# Designing a minibinder against a thioredoxin domain-containing protein

The target is a thioredoxin domain-containing protein from Pseudomonadota, and the sequence used here may cover only one domain of it.

Target sequence: MTDSRFVFDASRDNFPQLVLGNSEKGPVMVHFWTPKAGPCMLLMPRLVKLTAEYSGKFLLVMANTDELAHITRQYGVTSVPTVKFFRHGQVVHTIHGADPDAEFRKVLDRFIARDNDAIHVRALASQQRGDVQSARMLLVEAALADPDNPRIPADLAKLLMSGGELQQAHDLLTALPLALREDTEISRLVTHLGFILAAHAAPAPADLMQRIQHDANDLEARYQLAALRLVADDMDPAMAELLEIVRRDRSFRQDIGRRGLVSLFDLLGATHPLTAQYRPLLVNALH

The starting minibinder, 64 residues long: SEEELLREFQREMREFIREIQKNPENAEEKFEKFMERWRKRFAGNKRLEDIADYIYEIMKVYIN

This is the structural model for those sequences.
Amino acid sequence: MTDSRFVFDASRDNFPQLVLGNSEKGPVMVHFWTPKAGPCMLLMPRLVKLTAEYSGKFLLVMANTDELAHITRQYGVTSVPTVKFFRHGQVVHTIHGADPDAEFRKVLDRFIARDNDAIHVRALASQQRGDVQSARMLLVEAALADPDNPRIPADLAKLLMSGGELQQAHDLLTALPLALREDTEISRLVTHLGFILAAHAAPAPADLMQRIQHDANDLEARYQLAALRLVADDMDPAMAELLEIVRRDRSFRQDIGRRGLVSLFDLLGATHPLTAQYRPLLVNALH
Amino acid sequence: SEEELLREFQREMREFIREIQKNPENAEEKFEKFMERWRKRFAGNKRLEDIADYIYEIMKVYIN
């Protein structure tokens, strides 16, 4: 069963990217094994079968301890088989020995079940069919079952946005408990919705520019002008206004100048010319 | 325990949702009374209060 796209052999050279790098995308299961140990040889096909059962939601990496002595020592593996689970570059669980499949599923379900996809997938499918009421109910059921999962309110907000209910989406996300609001995707959606709503309520750009000419510290006018620029896909002028807000009052609208720029850097990506231009300017303005 | 109280809330909320699907009359008023009762039961437990606030906002989107 060596044809699985989700089963890999570790080497000294590939271990950092294969295990630590990929653990940012989902859990990585590392089987420390040797051909000299019968229990390892019996466990290996069972773990390969689990990768098929989970349809690629985790990666299986085979680490031959006869070939990888340094890595084996580095992770404190003193017996085989040992299975270590990696997430976000860290070992999050260790199973010593050839435990029953149920124990491996229990650990996998804990780290994958935070994405509780069954209800989510049905909700997204209902949305694509235009059955908005069913999609909303499925997301409510998902939220109730997993109240710590920020993906669920993010998906509900996106559902509301696709239906044109922008104010309702913004109100939902801003009312969430702090623990959920600190999620990167939630924070980005709140900032994005804030700009869309500000643009919809904004006066004409000429009026805003006249206000700024009269009072350069009219940060509300700068914020509304930035929002209008963003909706028009005029990114450079929008970022310039947000940077001016940071320079003049960092506390304005709960630090919206910085939050807006960071959100745009995430949207455009680290290598985008505007990100390269404005990130150093933001860092300098924050000091 | 906090986990036992949360499980009871989850179970009763599922029953409430099924009831308003069958009998939607005055769903908003019924929901406000349901949540008032549970907020009292959660009082003093910050995590449960936060969960109640979150579920309240999610349900308001559905009921509206």

The site is mostly helical. Target M137, V140, A143 and L144 form a hydrophobic stretch, joined by P147, P153, L156, L160, L172, L176 and P177, with charged R136, E141 and D148 alongside. The binder meets this surface with helices 1 and 3.

All structures and binding changes here are computed, with nothing measured in the lab. Each candidate is built on the best design so far, the baseline, and compared with it.

Candidate 1. Binder I17 in helix 1 grazes target V140, while binder V61 in helix 3 rests against target L156 and L160. Is I17T+V61I predicted to gain affinity? Result: No, predicted affinity drops, and the baseline stays. T17 has no stable contact, and I61 trades target L156 for R136. Poorer hydrophobic packing at either position could be responsible.

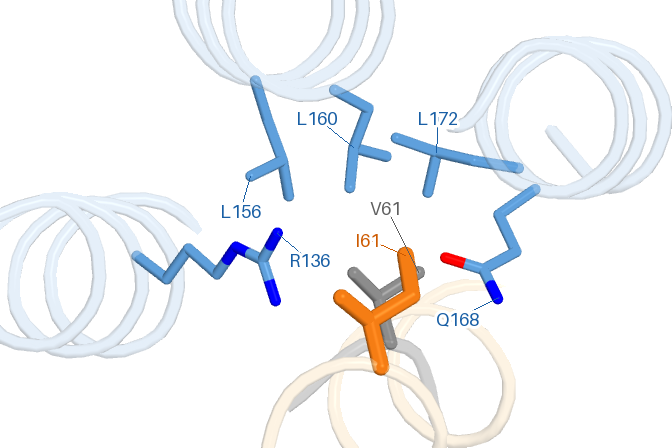
V61I, with the old side chain in gray, the new one in orange, and target R136, L156, L160, Q168 and L172 in blue. These views use one predicted model apiece and draw its polar contacts as dashes; the text goes by what most predictions agree on, which may be fewer bonds.

Candidate 2. Binder I17 only brushes the target, and R47 in helix 3 forms a salt bridge with target D148. Does I17W+R47Y hurt modelled binding? Result: Yes, badly, so the pair is dropped. W17 reaches target M137, V140, E141 and L144, and Y47 meets target P177. The binder shifts, however, and helix 3 loses contact with target A175 and L180. Accommodating the large rings may pull it out of position.

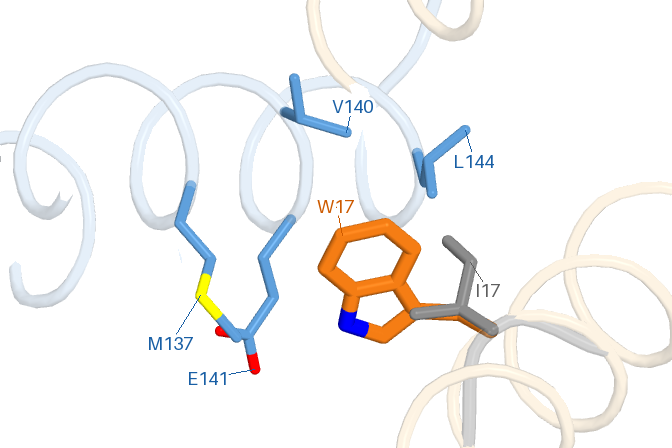
I17W beside target M137, V140, E141 and L144, with the old binder overlaid on the new pose.

Candidate 3. Binder Q10 in helix 1 lies against target L144 and hydrogen-bonds to its backbone, while R47 pairs with target D148. Is Q10M+R47Y tolerated without loss of predicted affinity? Result: No, the computed loss is large, and the baseline stands. M10 moves to target P147, and Y47 replaces the salt bridge with a hydrogen bond. Methionine cannot donate glutamine's hydrogen bond, a plausible cost, though R47Y may contribute.

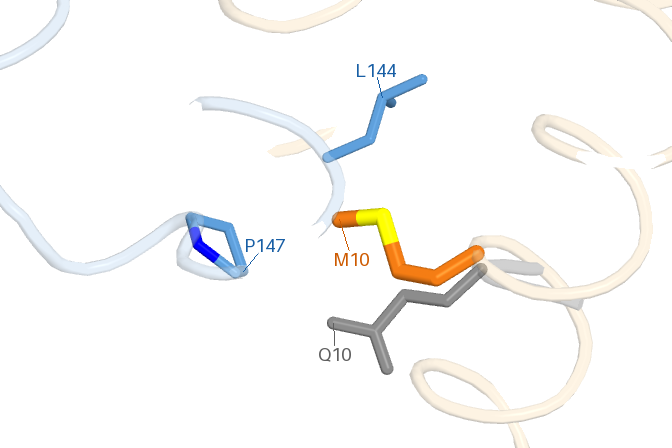
Q10M near target L144 and P147, with the old binder overlaid on the new pose.

Candidate 4. Binder M13 in helix 1 touches target L144, and I58 in helix 3 sits among target V140, A143, L156 and L172. Would M13G+I58L be expected to bind more weakly or more strongly? Result: Probably neither; the predictions are roughly equal, and the pair is not kept. G13 nearly loses contact and L58 gives up target A143. A new hydrogen bond from binder Q10 to the backbone of target A145 may compensate.

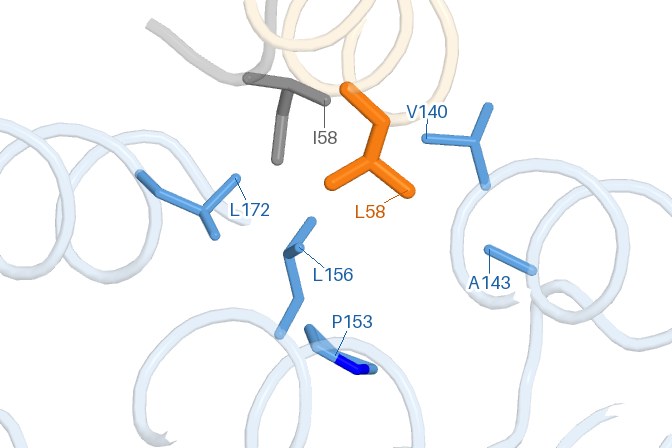
I58L among target V140, A143, P153, L156 and L172.

Candidate 5. In helix 3, binder E57 touches target A175 and binder Y62 touches target M137. Does E57W+Y62H compromise predicted binding? Result: No, modelled binding is intact but no better, so the baseline remains. W57 spreads over target D171, L172 and A175, and H62 retains target M137. Binder I58 and V61 lose some packing, perhaps cancelling any benefit.

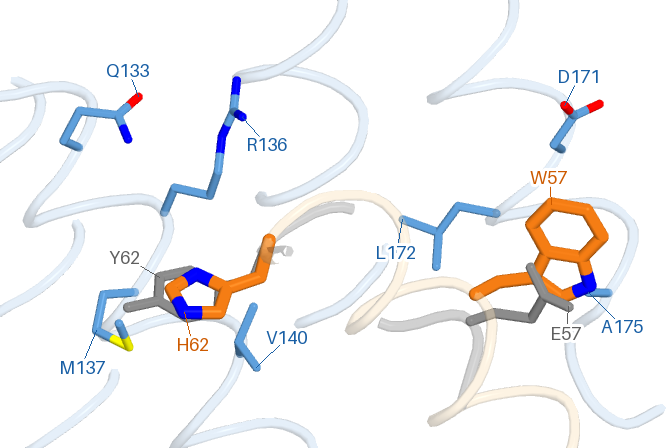
E57W+Y62H with target residues including M137, D171, L172 and A175.

Candidate 6. Binder R14 in helix 1 skims target L144 and A145, while Y62 leans on target M137. Is R14L+Y62L a predicted gain in affinity? Result: Yes, computed affinity improves, and this becomes the baseline. L14 settles against target E141 and L144, and L62 against target R136, M137 and V140. Binder Q21 and V61 also gain contacts. Leucine may fit these surfaces more closely, though the two effects are not separated here.

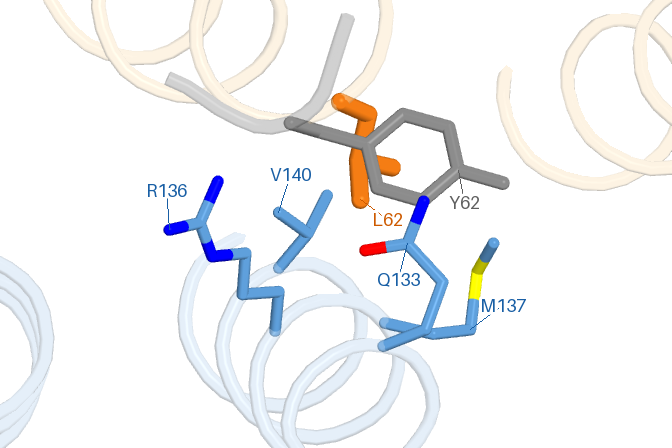
Y62L beside target Q133, R136, M137 and V140.

Candidate 7. Binder L14 now covers target E141 and L144, and L62 covers target R136, M137 and V140. Does L14N+L62D hurt predicted binding? Result: Yes, severely, and both leucines stay. N14 has no lasting contact, D62 instead makes a backbone hydrogen bond to target Q168, and the pose shifts. A likely factor is the cost of burying aspartate's charge against hydrophobic side chains.

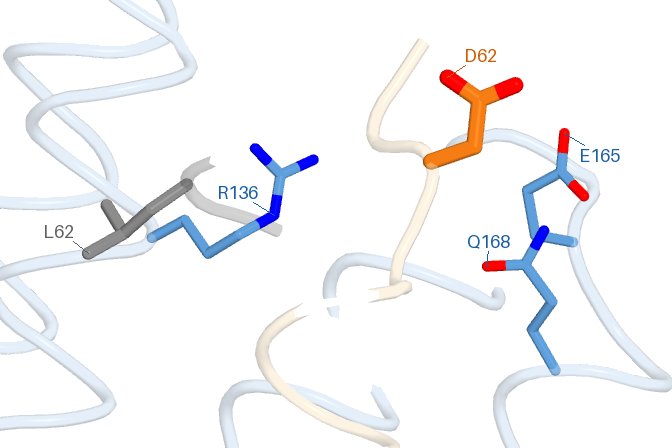
L62D with target R136, E165 and Q168, the old binder overlaid on the new pose.

Candidate 8. Binder Q21 in helix 1 contacts target M137, while M59 in helix 3 hardly reaches target V140. Is Q21Y+M59V tolerated? Result: Yes, predicted affinity is essentially unchanged, and so the baseline stays. Y21 keeps target M137, and V59 remains peripheral. Similar contacts probably explain the tie, even though binder L14 slips off target L144.

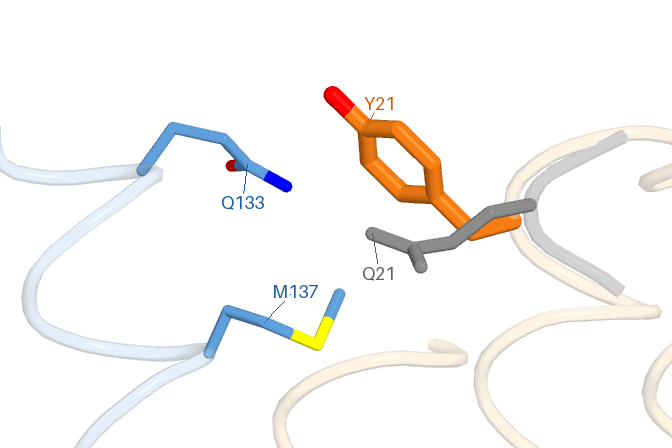
Q21Y near target Q133 and M137, with the old binder overlaid on the new pose.

Candidate 9. In this baseline, binder F9 in helix 1 grazes target L144, whose backbone accepts a hydrogen bond from binder Q10. Would F9W+Q10M be expected to bind more weakly or more strongly? Result: Much more weakly, by prediction, so it is discarded. W9 finds no stable contact. M10 touches target L144 and P147 without the hydrogen bond, again suggesting that packing cannot replace it.

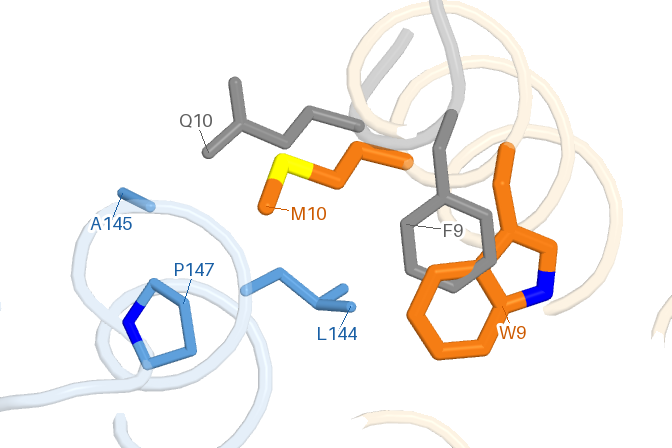
F9W+Q10M beside target L144, A145 and P147.

Candidate 10. Binder L14 lies against target E141 and L144, and D50 in helix 3 against target P177. Does L14R+D50P compromise modelled binding? Result: No, predicted binding is about level, and the baseline is retained. R14 makes only glancing contact, P50 keeps target P177, and binder R47 loses its salt bridge. Neither that bridge nor L14 seems essential, hinting that L62 matters more in candidate 6.

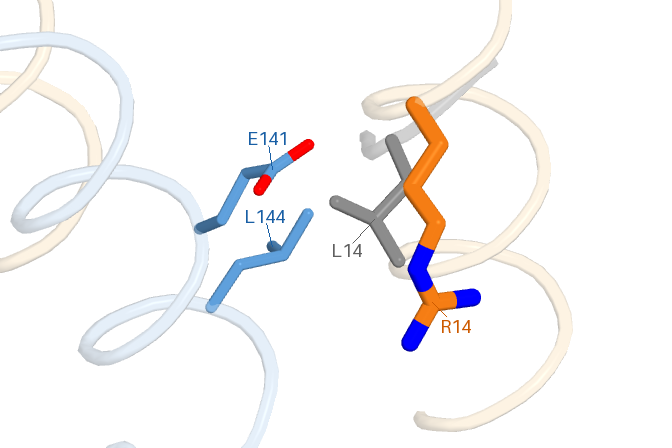
L14R beside target E141 and L144.

Candidate 11. Binder Q10 and L14 both touch target L144, and L14 also meets target E141. Is Q10E+L14S predicted to gain affinity? Result: No, computed affinity falls sharply, and neither substitution is kept. S14 loses contact, while E10 forms a salt bridge with target K57 but loses the backbone hydrogen bond. Charged glutamate has no side-chain donor, and the new bridge apparently cannot offset the losses.

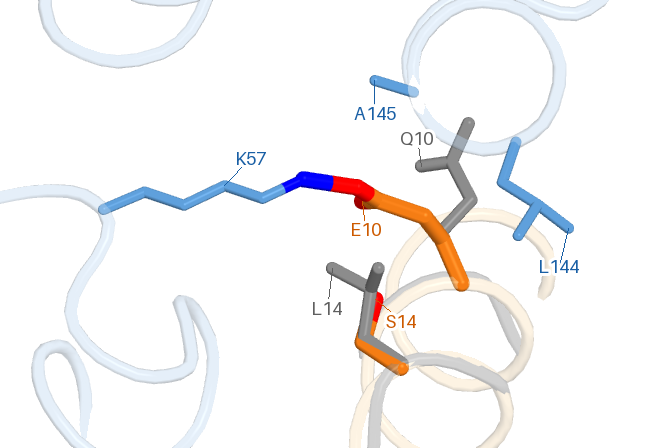
Q10E+L14S with target K57, L144 and A145, the old binder overlaid on the new pose.

Candidate 12. In helix 3, binder I51 touches target P147, and binder Y54 nestles among target P147, P153, L176, P177 and L180. Does I51V+Y54W hurt predicted binding? Result: Yes, by a wide margin, so the baseline stands. V51 almost loses target P147, while W54 keeps tyrosine's partners and adds target A143 and A175. The contacts do not readily explain so large a drop.

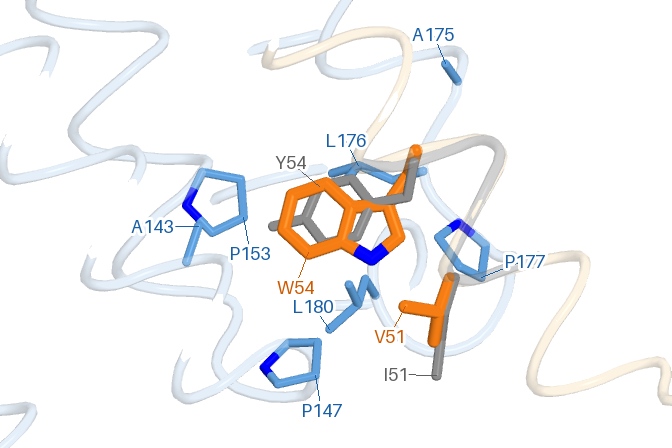
I51V+Y54W with target residues including P147, P153, L176 and P177, the old binder overlaid on the new pose.

Candidate 13. Binder Q10 holds the backbone of target L144, and Q21 rests on target M137. Is Q10E+Q21F tolerated? Result: No, much predicted affinity is lost, and the pair is dropped. Both new residues keep those neighbours, but the hydrogen bond disappears. Since candidate 8 tolerates a similar ring at position 21, Q10E is the likelier cause.

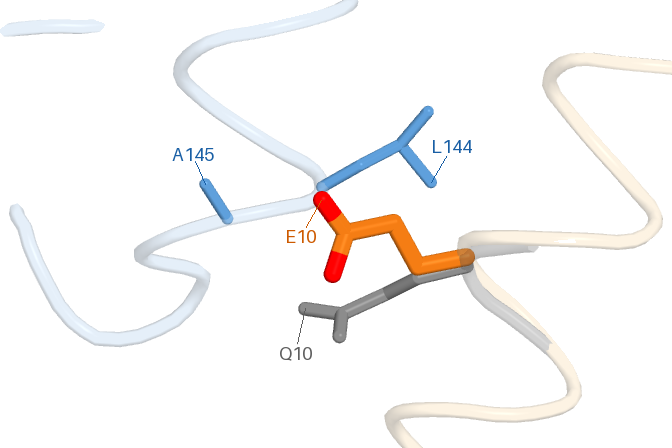
Q10E near target L144 and A145, with the old binder overlaid on the new pose.

Candidate 14. In helix 3, binder I55 touches target L144, and I58 contacts target V140, A143, L156 and L172. Would I55M+I58A be expected to bind more weakly or more strongly? Result: More strongly, by prediction, making this the baseline. M55 reaches target A143 as well as L144, while A58 only skims the surface. Binder Q10 adds a hydrogen bond to the backbone of target A145, and binder R18 forms a salt bridge with target E141. Redistributing bulk may let helix 1 settle better.

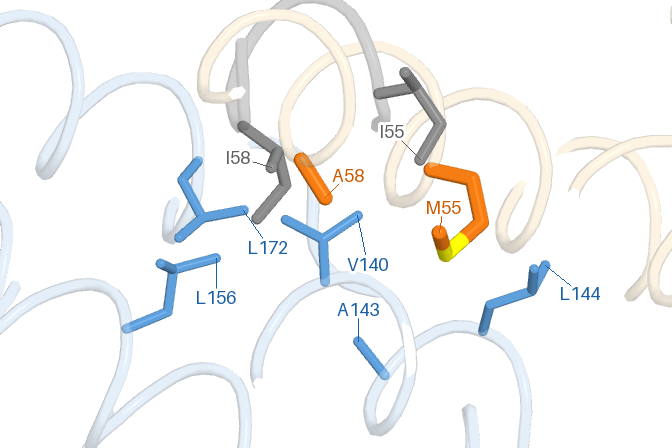
I55M+I58A among target V140, A143, L144, L156 and L172.

Candidate 15. Binder M13 contacts target L144, and V61 sits against target R136, L156 and L160. Does M13V+V61W compromise modelled binding? Result: Yes, predicted binding weakens, and the baseline stays. V13 retains target L144, but W61 loses both target leucines, and binder Q10 loses its bond to target A145. Tryptophan is probably too bulky here, although M13V may contribute.

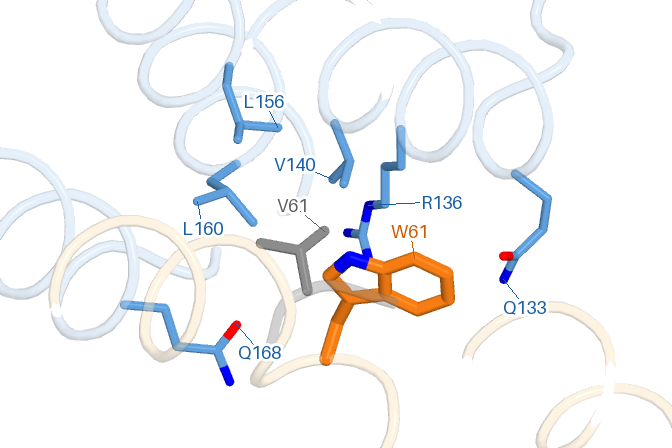
V61W with target residues including R136, L156 and L160.

The best design is candidate 14, which carries R14L+I55M+I58A+Y62L. It is predicted to bind far better than the start, with a confidently modelled interface.

Final sequence: SEEELLREFQREMLEFIREIQKNPENAEEKFEKFMERWRKRFAGNKRLEDIADYMYEAMKVLIN

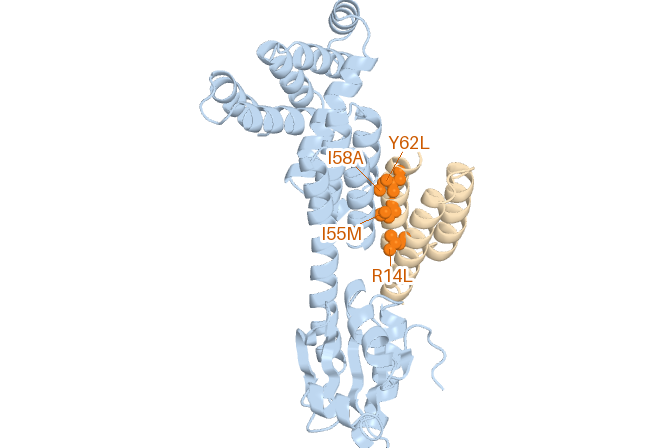
The final complex, with the target in pale blue, the binder in pale orange and the side chains that differ from the start as orange spheres.

What does this target want? Substitutions come in pairs here, so preferences at single positions are inferences. On binder helix 1, the predictions favor glutamine at 10, donating hydrogen bonds to the backbone of target L144 and A145. Every candidate replacing it fares far worse. Hydrophobic binder F9 and M13 flank this contact, though position 13 seems less demanding.

On helix 3, they favor isoleucine at 51 and tyrosine at 54 against the target's prolines, methionine at 55 paired with alanine at 58, compact valine at 61, and leucine at 62 against target M137 and V140. They disfavor aspartate at 62, larger side chains at 54 or 61, and the tested pairs containing R47Y or replacing I17. Extra contacts alone are a poor guide: the predictions favor well-fitted hydrophobic side chains around a preserved backbone hydrogen bond.